# Substitutions in a nanobody against creatininase

The target is creatininase from Caldisericota: METIKMSMAEIAEYLKTNSIIIIPIGAVEEHSKALPLGTDTLTTEAMAIELGKRTKRTVGPTISVGNCHSITFTFPGTMSISPVNIVNYLVDYLKSLYKDGFRRFLFVNGHGGNIAPLRCAIDTVVDVFENSRFSVGSWWLFEDLKDLYNNAGHAGRGEASMMLYLYPELVHKDMFTEEKRNIPYYYVSNDIVHQEITETGIINDGQESTAHLGRKLFEKSVEIYEKLLKELEE

The starting nanobody, numbered sequentially along its chain: QVQLVQSGGGLVQAGGSLRLSCAASVRNFGILIMGWYRQAPGKQRELVADIDDGGSTEYADSGKGRFTISRDNAKNTVYLQMNRLKPEDTAVYYCHALLAGGPAIDAWGQGTQVTVSS

This is the structural model for those sequences.
Amino acid sequence: METIKMSMAEIAEYLKTNSIIIIPIGAVEEHSKALPLGTDTLTTEAMAIELGKRTKRTVGPTISVGNCHSITFTFPGTMSISPVNIVNYLVDYLKSLYKDGFRRFLFVNGHGGNIAPLRCAIDTVVDVFENSRFSVGSWWLFEDLKDLYNNAGHAGRGEASMMLYLYPELVHKDMFTEEKRNIPYYYVSNDIVHQEITETGIINDGQESTAHLGRKLFEKSVEIYEKLLKELEE
Amino acid sequence: QVQLVQSGGGLVQAGGSLRLSCAASVRNFGILIMGWYRQAPGKQRELVADIDDGGSTEYADSGKGRFTISRDNAKNTVYLQMNRLKPEDTAVYYCHALLAGGPAIDAWGQGTQVTVSS
């Protein structure tokens, strides 16, 4: 039940007995030559929609552009909103929901650069929101999935497999490349990213990706999100 | 608007073999996950095998080592070769076509009866 497809009367009826909303947030970010710029958004939105369908809960408008200021911003097609502006956007997004009676917020996050802004936005509202619970899920961080993908890096096997499951037409299998680099314990300015971090934007390649692995990762992620929703409902 | 037309079922003695076929009326057959499911009376429909766009296969434990799924993308057809059939393999078998994203496809064939006599 995506809120952008519901009338004001339908939202009001939902809120009589429900206070849960699922909030998909992704990014428009370089994902090598093999995967589309919208990989984070497309996979995360699909997870949120399936979760909303199984649980009969609302899904808020997808937040399609994330924080990609470091590392990938220097590659063609990456769009980024600064971290501070994402925090302010998320606070207003949450306030818009809170005023109507939403009180249980599950973020379905598709991008690592969003984790810090999401935490900051939650910390900004916890002092003024009443009787509210917030959860952030990032599928590649779920412990139960780690045995399935030993290569969960950017544009890696896990993301490629999910895209092969969900949107195989958008995957350019002949463009998978291998770039294995150790990530240093420091950050670099964007002028030296291509020399010190990555030439192609890949931390791990998408070789050995399959739609079967993608389905397994997708299904298990949604199952974990169902458990998180149950914990929020009390 | 995907049609899946199945053939190849019937009655067979235990230990015998059958080959099921499923022809798909779809433009982009090669990107689909194709599969076979079965449903015995009073049971839920369960996966038997499926095969993805790259040819990766998955099998349910009940048929592993006896059943082989394959696809011919030039003919838009998926096959299930069933060997060493047992009475417990008796069920209606359904072909399945899946494309999870975009304009989604989640289509089923009409079903074909497989009966394994002792």
């Amino acid at each position: 039940m995506e809120t952008i497809k519901m009338s004001m009367a339908e939202i009001a009826e939902y809120l009589k007995t429900n206070s849960i909303i699922i909030i998909p947030i992704g990014a428009v970010e370089e994902h090598s030559k093999a995967l589309p710029l919208g990989t984070d958004t497309l996979t995360t939105e699909a997870m949120a929609i399936e979760l909303g369908k199984r649980t009969k809960r609302t899904v808020g408008p997808t937040i399609s552009v994330g924080n990609c200021h470091s590392i990938t911003f220097t590659f063609p097609g990456t769009m980024s909103i600064s971290p501070v502006n994402i925090v302010n956007y998320l606070v207003d997004y949450l306030k818009s929901l809170y005023k109507d009676g939403f009180r249980r917020f599950l973020f379905v996050n598709g991008h690592g650069g969003n984790i810090a802004p999401l935490r900051c936005a939650i910390d900004t509202v916890v002092d003024v929101f009443e009787n509210s619970r917030f959860s952030v899920g990032s599928w590649w961080l779920f412990e139960d999935l780690k045995d399935l993908y030993n290569n969960a890096g950017h544009a890696g096997r896990g993301e490629a497999s999910m895209m092969l499951y969900l949107y195989p037409e958008l995957v350019h299998k002949d463009m998978f490349t291998e770039e294995k680099r150790n990530i240093p314990y420091y950050y670099v300015s964007n002028d030296i990213v291509h020399q010190e971090i990555t030439e192609t934007g890949i931390i791990n390649d998408g070789q050995e990706s399959t739609a079967h692995l993608g389905r397994k990762l997708f299904e298990k992620s949604v199952e974990i999100y169902e458990k998180l929703l149950k914990e929020l409902e009390e | 608007q995907v049609q899946l037309v199945q053939s190849g079922g019937g009655l067979v003695q235990a230990g015998g073999s059958l080959r099921l076929s499923c022809a798909a009326s779809v433009r982009n057959f090669g990107i689909l996950i194709m599969g076979w499911y079965r449903q015995a009376p009073g049971k839920q429909r369960e996966l038997v095998a499926d095969i993805d766009d790259g040819g990766s296969t998955e099998y349910a434990d009940s048929g592993k080592g006896r059943f082989t799924i394959s696809r011919d993308n030039a003919k838009n057809t998926v096959y299930l070769q069933m060997n060493r059939l047992k009475p417990e393999d008796t069920a209606v078998y359904y072909c399945h076509a899946l494309l999870a994203g975009g304009p989604a496809i989640d289509a089923w064939g009409q079903g074909t009866q497989v009966t394994v006599s002792s």

All structures and binding effects described here are computed, and none is measured.

## Design 1: S56L

Ser56, in the binder's CDR2, rests against target Thr210 and hydrogen-bonds to target His212 through both backbone and side chain. The S56L change is predicted to hurt binding.

No reliable bound arrangement emerges, so the cause is uncertain, but leucine may be too bulky this close to His212. The starting nanobody remains the template, the best design so far on which the next is built.

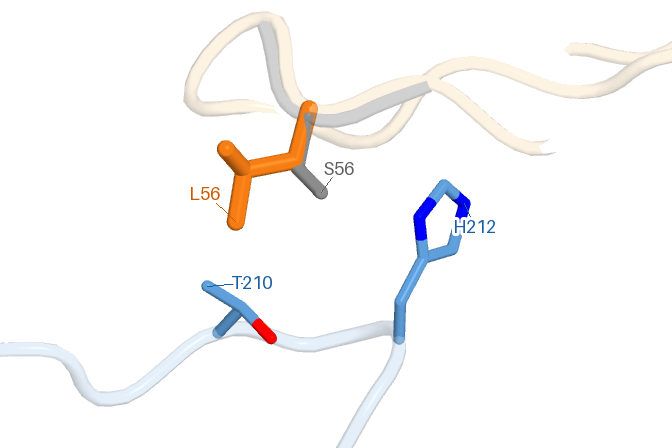
S56L laid onto the template's pose near target Thr210 and His212, with the old side chain gray, the new one orange and target residues blue. In every panel, a dashed line is a polar contact in that particular model; the text goes by what most predictions agree on, which may be fewer bonds.

## Design 2: E58T

Glu58 in CDR2 lies against target His212 and forms a salt bridge with target Arg215. E58T leaves the nanobody a weaker binder in the prediction.

Its position on the target cannot be assigned with confidence. Threonine is short and uncharged, so losing the salt bridge is a likely cost.

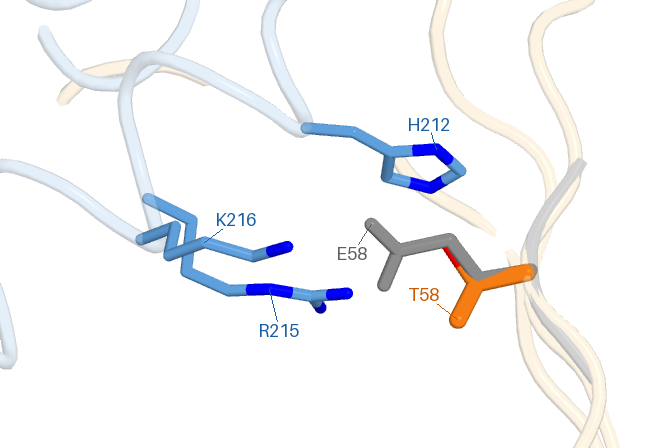
E58T laid onto the template's pose, with target His212, Arg215 and Lys216.

## Design 3: G101A

Gly101 in CDR3 makes a backbone-to-backbone hydrogen bond with target Leu166. As modelled, G101A renders the nanobody neither more nor less potent at binding.

Ala101 touches target Leu166 and Tyr167, but the hydrogen bond disappears. The gain and loss plausibly cancel, and the template stays as it is.

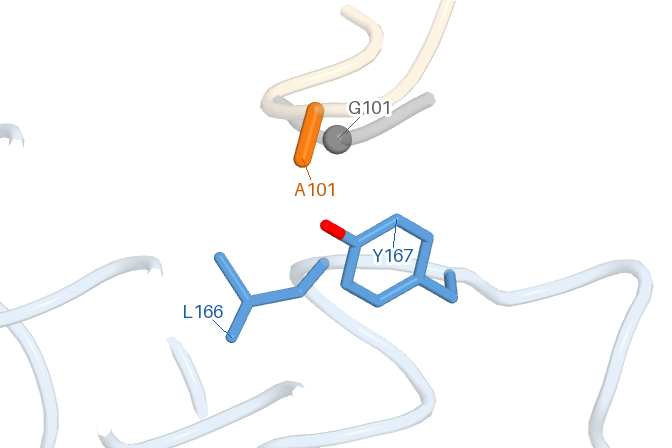
G101A beside target Leu166 and Tyr167.

## Design 4: G102A

The next CDR3 residue, Gly102, only grazes target Leu166 and Tyr167. Grafting G102A onto the template leaves its predicted grip unchanged.

Ala102 brushes target Tyr167 and Glu169, probably burying too little surface to matter. The substitution is not kept.

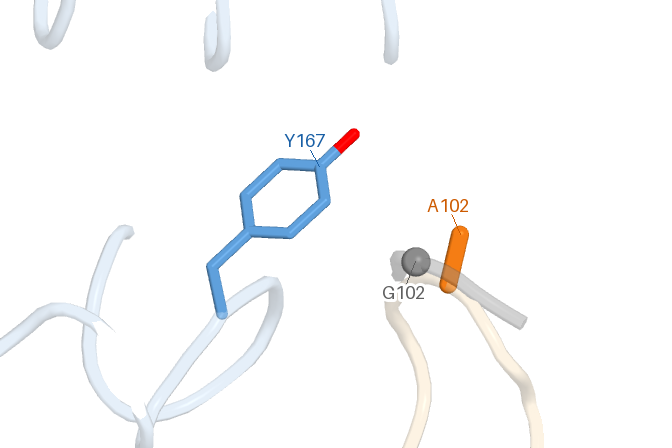
G102A beside target Tyr167.

## Design 5: I51P

Ile51 in CDR2 has only marginal contact with target His212. The I51P change is computed to hurt binding.

There is no dependable pose to inspect. Proline restricts the backbone and lacks an amide hydrogen, so it may distort the strand carrying the binder's Asp50 and Asp52, which both engage His212.

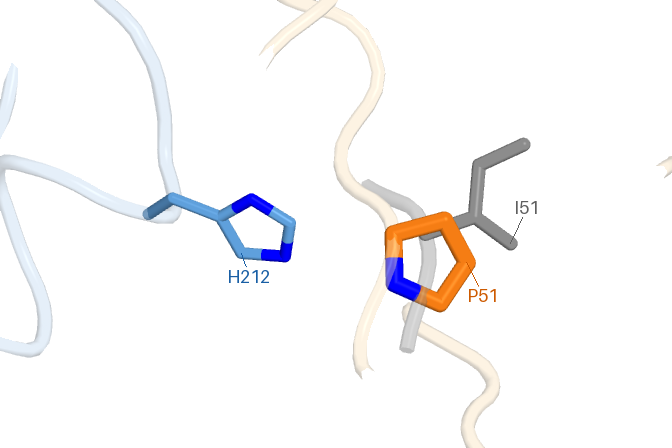
I51P laid onto the template's pose, with target His212.

## Design 6: E58L

Leucine now replaces the binder's Glu58, the neighbour of target His212 and charge partner of target Arg215. E58L is expected to leave the nanobody a weaker binder.

Its placement is again uncertain. With both a polar and a hydrophobic replacement faring worse, the negative charge looks like the useful feature.

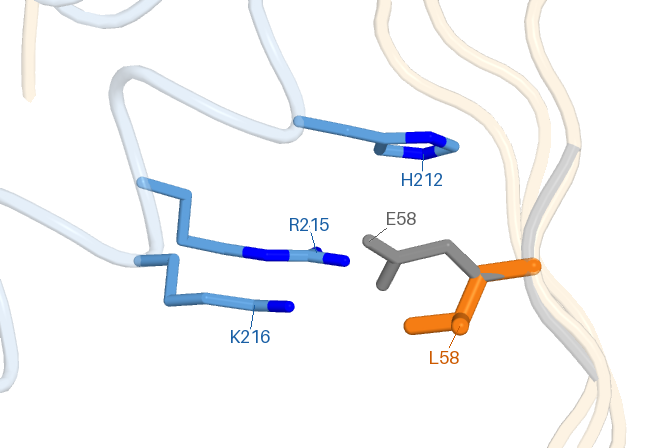
E58L laid onto the template's pose, with target His212, Arg215 and Lys216.

## Design 7: I33T/I51Q/D52N

Ile33 in CDR1 contacts target Tyr165 and Ala211. In CDR2, Ile51 skims target His212, while Asp52 sits against Ala211 and His212 and hydrogen-bonds to their backbone. Together, the substitutions render the nanobody less potent in predicted binding.

No convincing complex results. Threonine offers less hydrophobic surface, and asparagine generally accepts hydrogen bonds less strongly than aspartate, but no single substitution can be blamed.

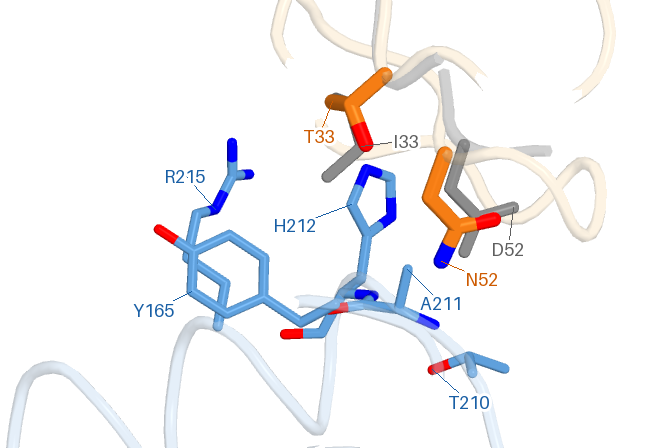
D52N and I33T laid onto the template's pose, with target Tyr165, Thr210, Ala211, His212 and Arg215.

## Design 8: G102R

Arginine replaces the binder's Gly102, which lies at the fringe of target Leu166 and Tyr167. Grafting G102R onto the template loosens its modelled grip.

Although target Glu169 is nearby, no trustworthy pose supports a salt bridge. The long, charged side chain may be harder to accommodate than alanine's methyl group.

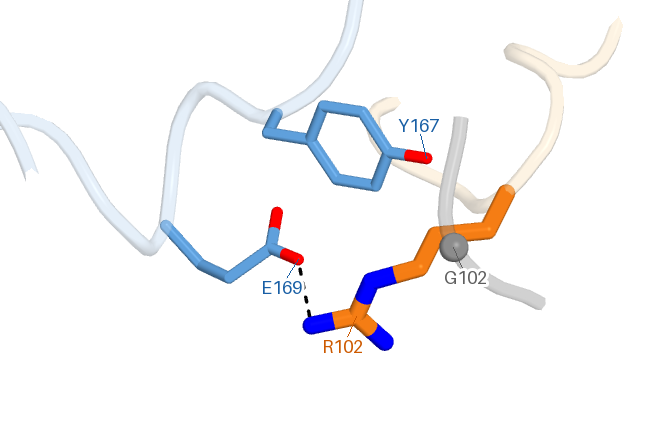
G102R with target Tyr167 and Glu169.

## Design 9: A100G

Ala100 in CDR3 leans on target Tyr165, and glycine removes its methyl group. The A100G change is predicted to help binding, and this design becomes the template.

Gly100 itself only brushes target Tyr165, Leu166 and Pro168, but contacts shift elsewhere. Binder Leu32 reaches target Pro168, binder Ile33 moves from Tyr165 to target His212, and binder Asp53 hydrogen-bonds to the backbone of target Ala211. The binder's Asp52 and Ser56 lose their packing against target Ala211 and Thr210, respectively. Glycine's small size and flexibility probably let the loops settle more favorably.

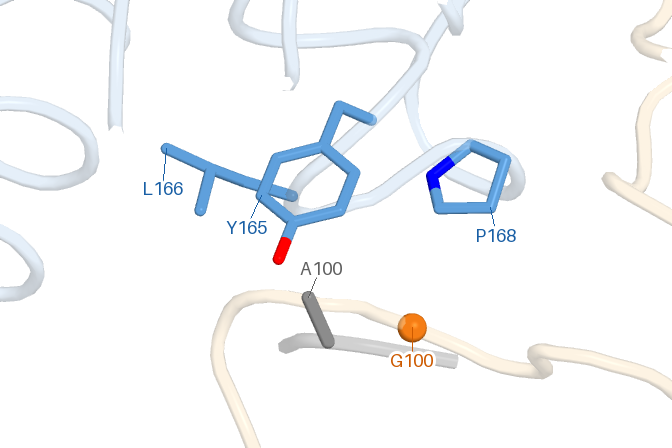
A100G with target Tyr165, Leu166 and Pro168.

## Design 10: I31V/D53Q/P103V

In the new template, Ile31 of CDR1 touches target Pro168, and Pro103 of CDR3 touches target Tyr167. Asp53 of CDR2 pairs with target Lys173 and bonds to the Ala211 backbone. I31V/D53Q/P103V leaves the nanobody a weaker binder by computation.

Val31 still meets Pro168, but Val103 has no lasting contact. Gln53 trades aspartate's interactions for a hydrogen bond to the backbone of target Leu164. Several packing shifts seen with A100G reverse, and binder Leu98 leaves target Tyr165. The lost salt bridge is a plausible contributor, though this design does not isolate it.

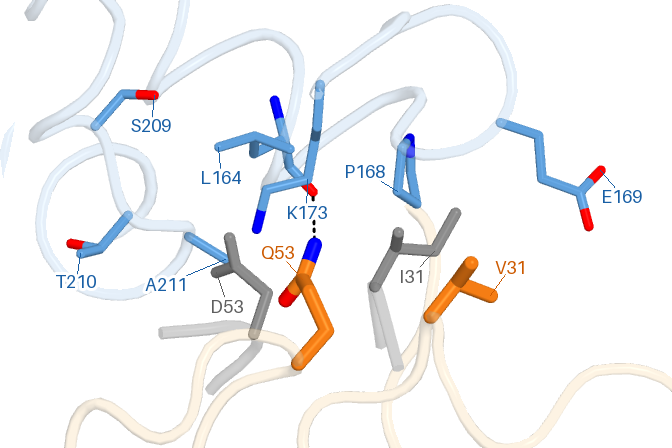
D53Q and I31V with target residues including Leu164, Pro168, Lys173 and Ala211.

## Design 11: G102A

With Gly100 in place, the binder's Gly102 makes a backbone-to-backbone hydrogen bond with target Leu166. On this template, G102A renders the nanobody less potent in modelled binding.

Ala102 loses that bond and scarcely reaches target Tyr167. Among other shifts, binder Glu58 switches from target Arg215 to Lys216, and the contacts recently gained by binder Leu32 and Asp53 vanish. The formerly neutral substitution may cost more because there is now a backbone bond to disrupt.

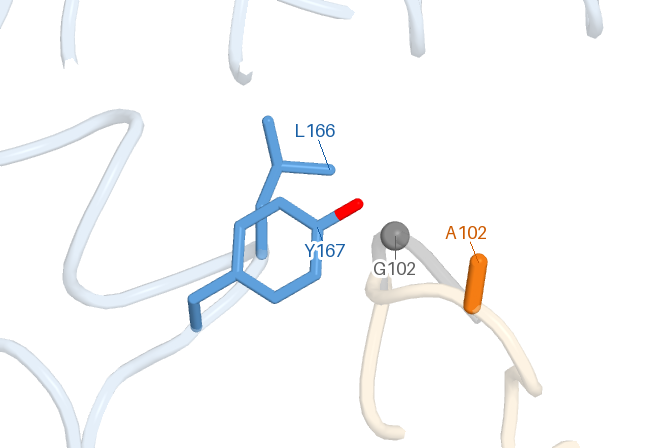
G102A with target Leu166 and Tyr167.

## Design 12: G101A

In the A100G template, the backbone of binder Gly101 hydrogen-bonds to the backbone of target Tyr165 and Leu166. Grafting G101A onto it improves its predicted grip.

Ala101 preserves these bonds and adds packing against both residues. In Design 3 the methyl group comes at the price of a hydrogen bond, whereas here it appears to fit without that cost. The template now carries A100G/G101A.

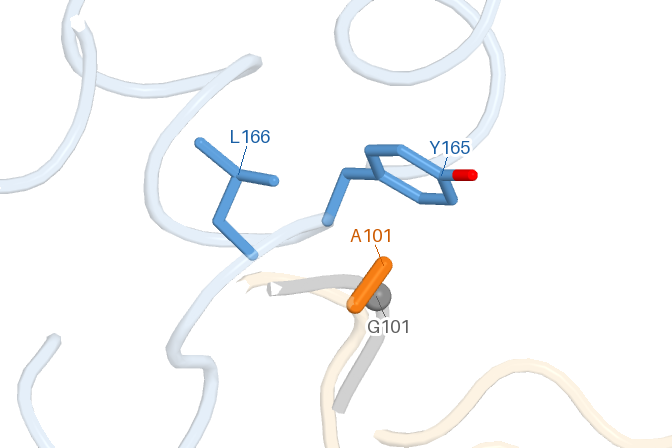
G101A with target Tyr165 and Leu166.

## Design 13: D53I/S56F/E58I

These substitutions make CDR2 more hydrophobic. Binder Asp53 engages target Lys173 and Ala211, binder Ser56 bonds to target His212, and binder Glu58 meets His212 and target Arg215. The combined change is predicted to hurt binding severely.

No credible pose is found. The new side chains can form neither salt bridges nor hydrogen bonds with this polar, positively charged patch, and phenylalanine may crowd it. Their individual effects cannot be separated.

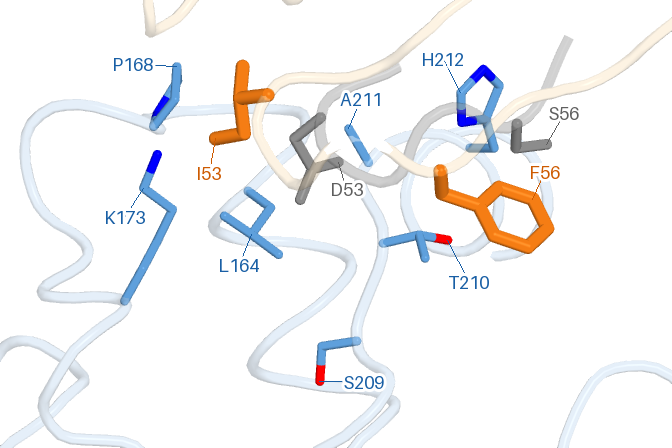
D53I and S56F with target residues including Lys173, Thr210, Ala211 and His212.

## Design 14: I33L/S56G/G102A

The template's Ile33 rests on target Ala211 and His212, its Ser56 touches and hydrogen-bonds to His212, and its Gly102 bonds to the backbone of target Leu166. I33L/S56G/G102A leaves the nanobody a stronger binder in the prediction, and all three substitutions join the template.

Leu33 contacts only His212, and Gly56 retains the backbone bond to that residue. Ala102 gives up the Leu166 bond but nestles against target Leu166 and Tyr167, hydrogen-bonding to the latter through its backbone. Binder Asp50 and Asp52 gain contacts around target His212 and Thr210, while binder Pro103 leaves Tyr167.

Glycine may let CDR2 sit closer, and Ala101 may position Ala102 differently than before, but the credit belongs to the combination.

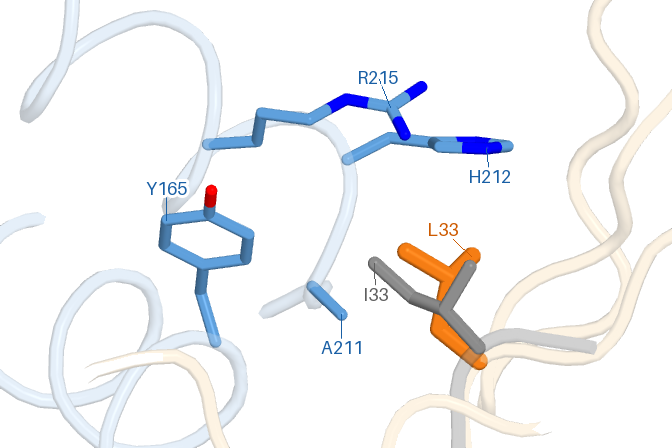
I33L with target Tyr165, Ala211, His212 and Arg215.

## Design 15: G54Y

Gly54 in CDR2 makes only glancing contact with target Lys173. G54Y renders the nanobody far less potent in computed binding and is not kept.

Tyr54 lies against target Thr210, but binder Asp52 loses its hydrogen bonds to Thr210 and the backbone of target His212. The ring probably displaces the loop, or the turn may need glycine's flexibility.

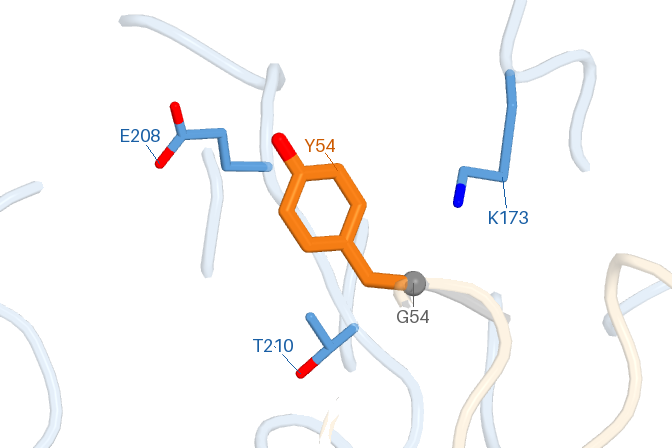
G54Y with target Lys173, Glu208 and Thr210.

## The final design

The best is Design 14, which carries I33L/S56G/A100G/G101A/G102A relative to the start. It is predicted to bind far better than the starting nanobody, with moderate confidence in the modelled interface.

Final sequence: QVQLVQSGGGLVQAGGSLRLSCAASVRNFGILLMGWYRQAPGKQRELVADIDDGGGTEYADSGKGRFTISRDNAKNTVYLQMNRLKPEDTAVYYCHALLGAAPAIDAWGQGTQVTVSS

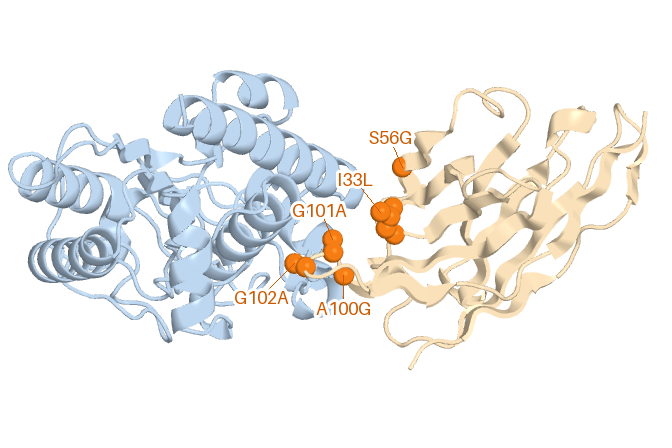
The final complex, with the target pale blue, the binder pale orange and side chains that differ from the start as orange spheres.

## What this target wants from a binder

The predictions favor an acidic CDR2 around target His212. Binder Asp50 and Glu58 pair with target Arg215, binder Asp53 pairs with target Lys173, and binder Asp52 hydrogen-bonds to target Thr210 and His212. Small residues at binder positions 54 and 56 appear to leave room for this network.

Along the target's Leu164 to Pro168, they favor hydrophobic contact from binder Ile31, Leu32 and Leu98, with binder Leu33 against His212 nearby. The tip of CDR3 does best with small residues that bring its backbone close: glycine at 100, then alanine at 101. Alanine at 102 is supported only in the final combination.

The predictions disfavor removing the CDR2 charges, placing proline at 51, and adding bulky side chains at 54, 56 or 102. They also show that a neutral substitution can be worth retrying once a neighbour has changed.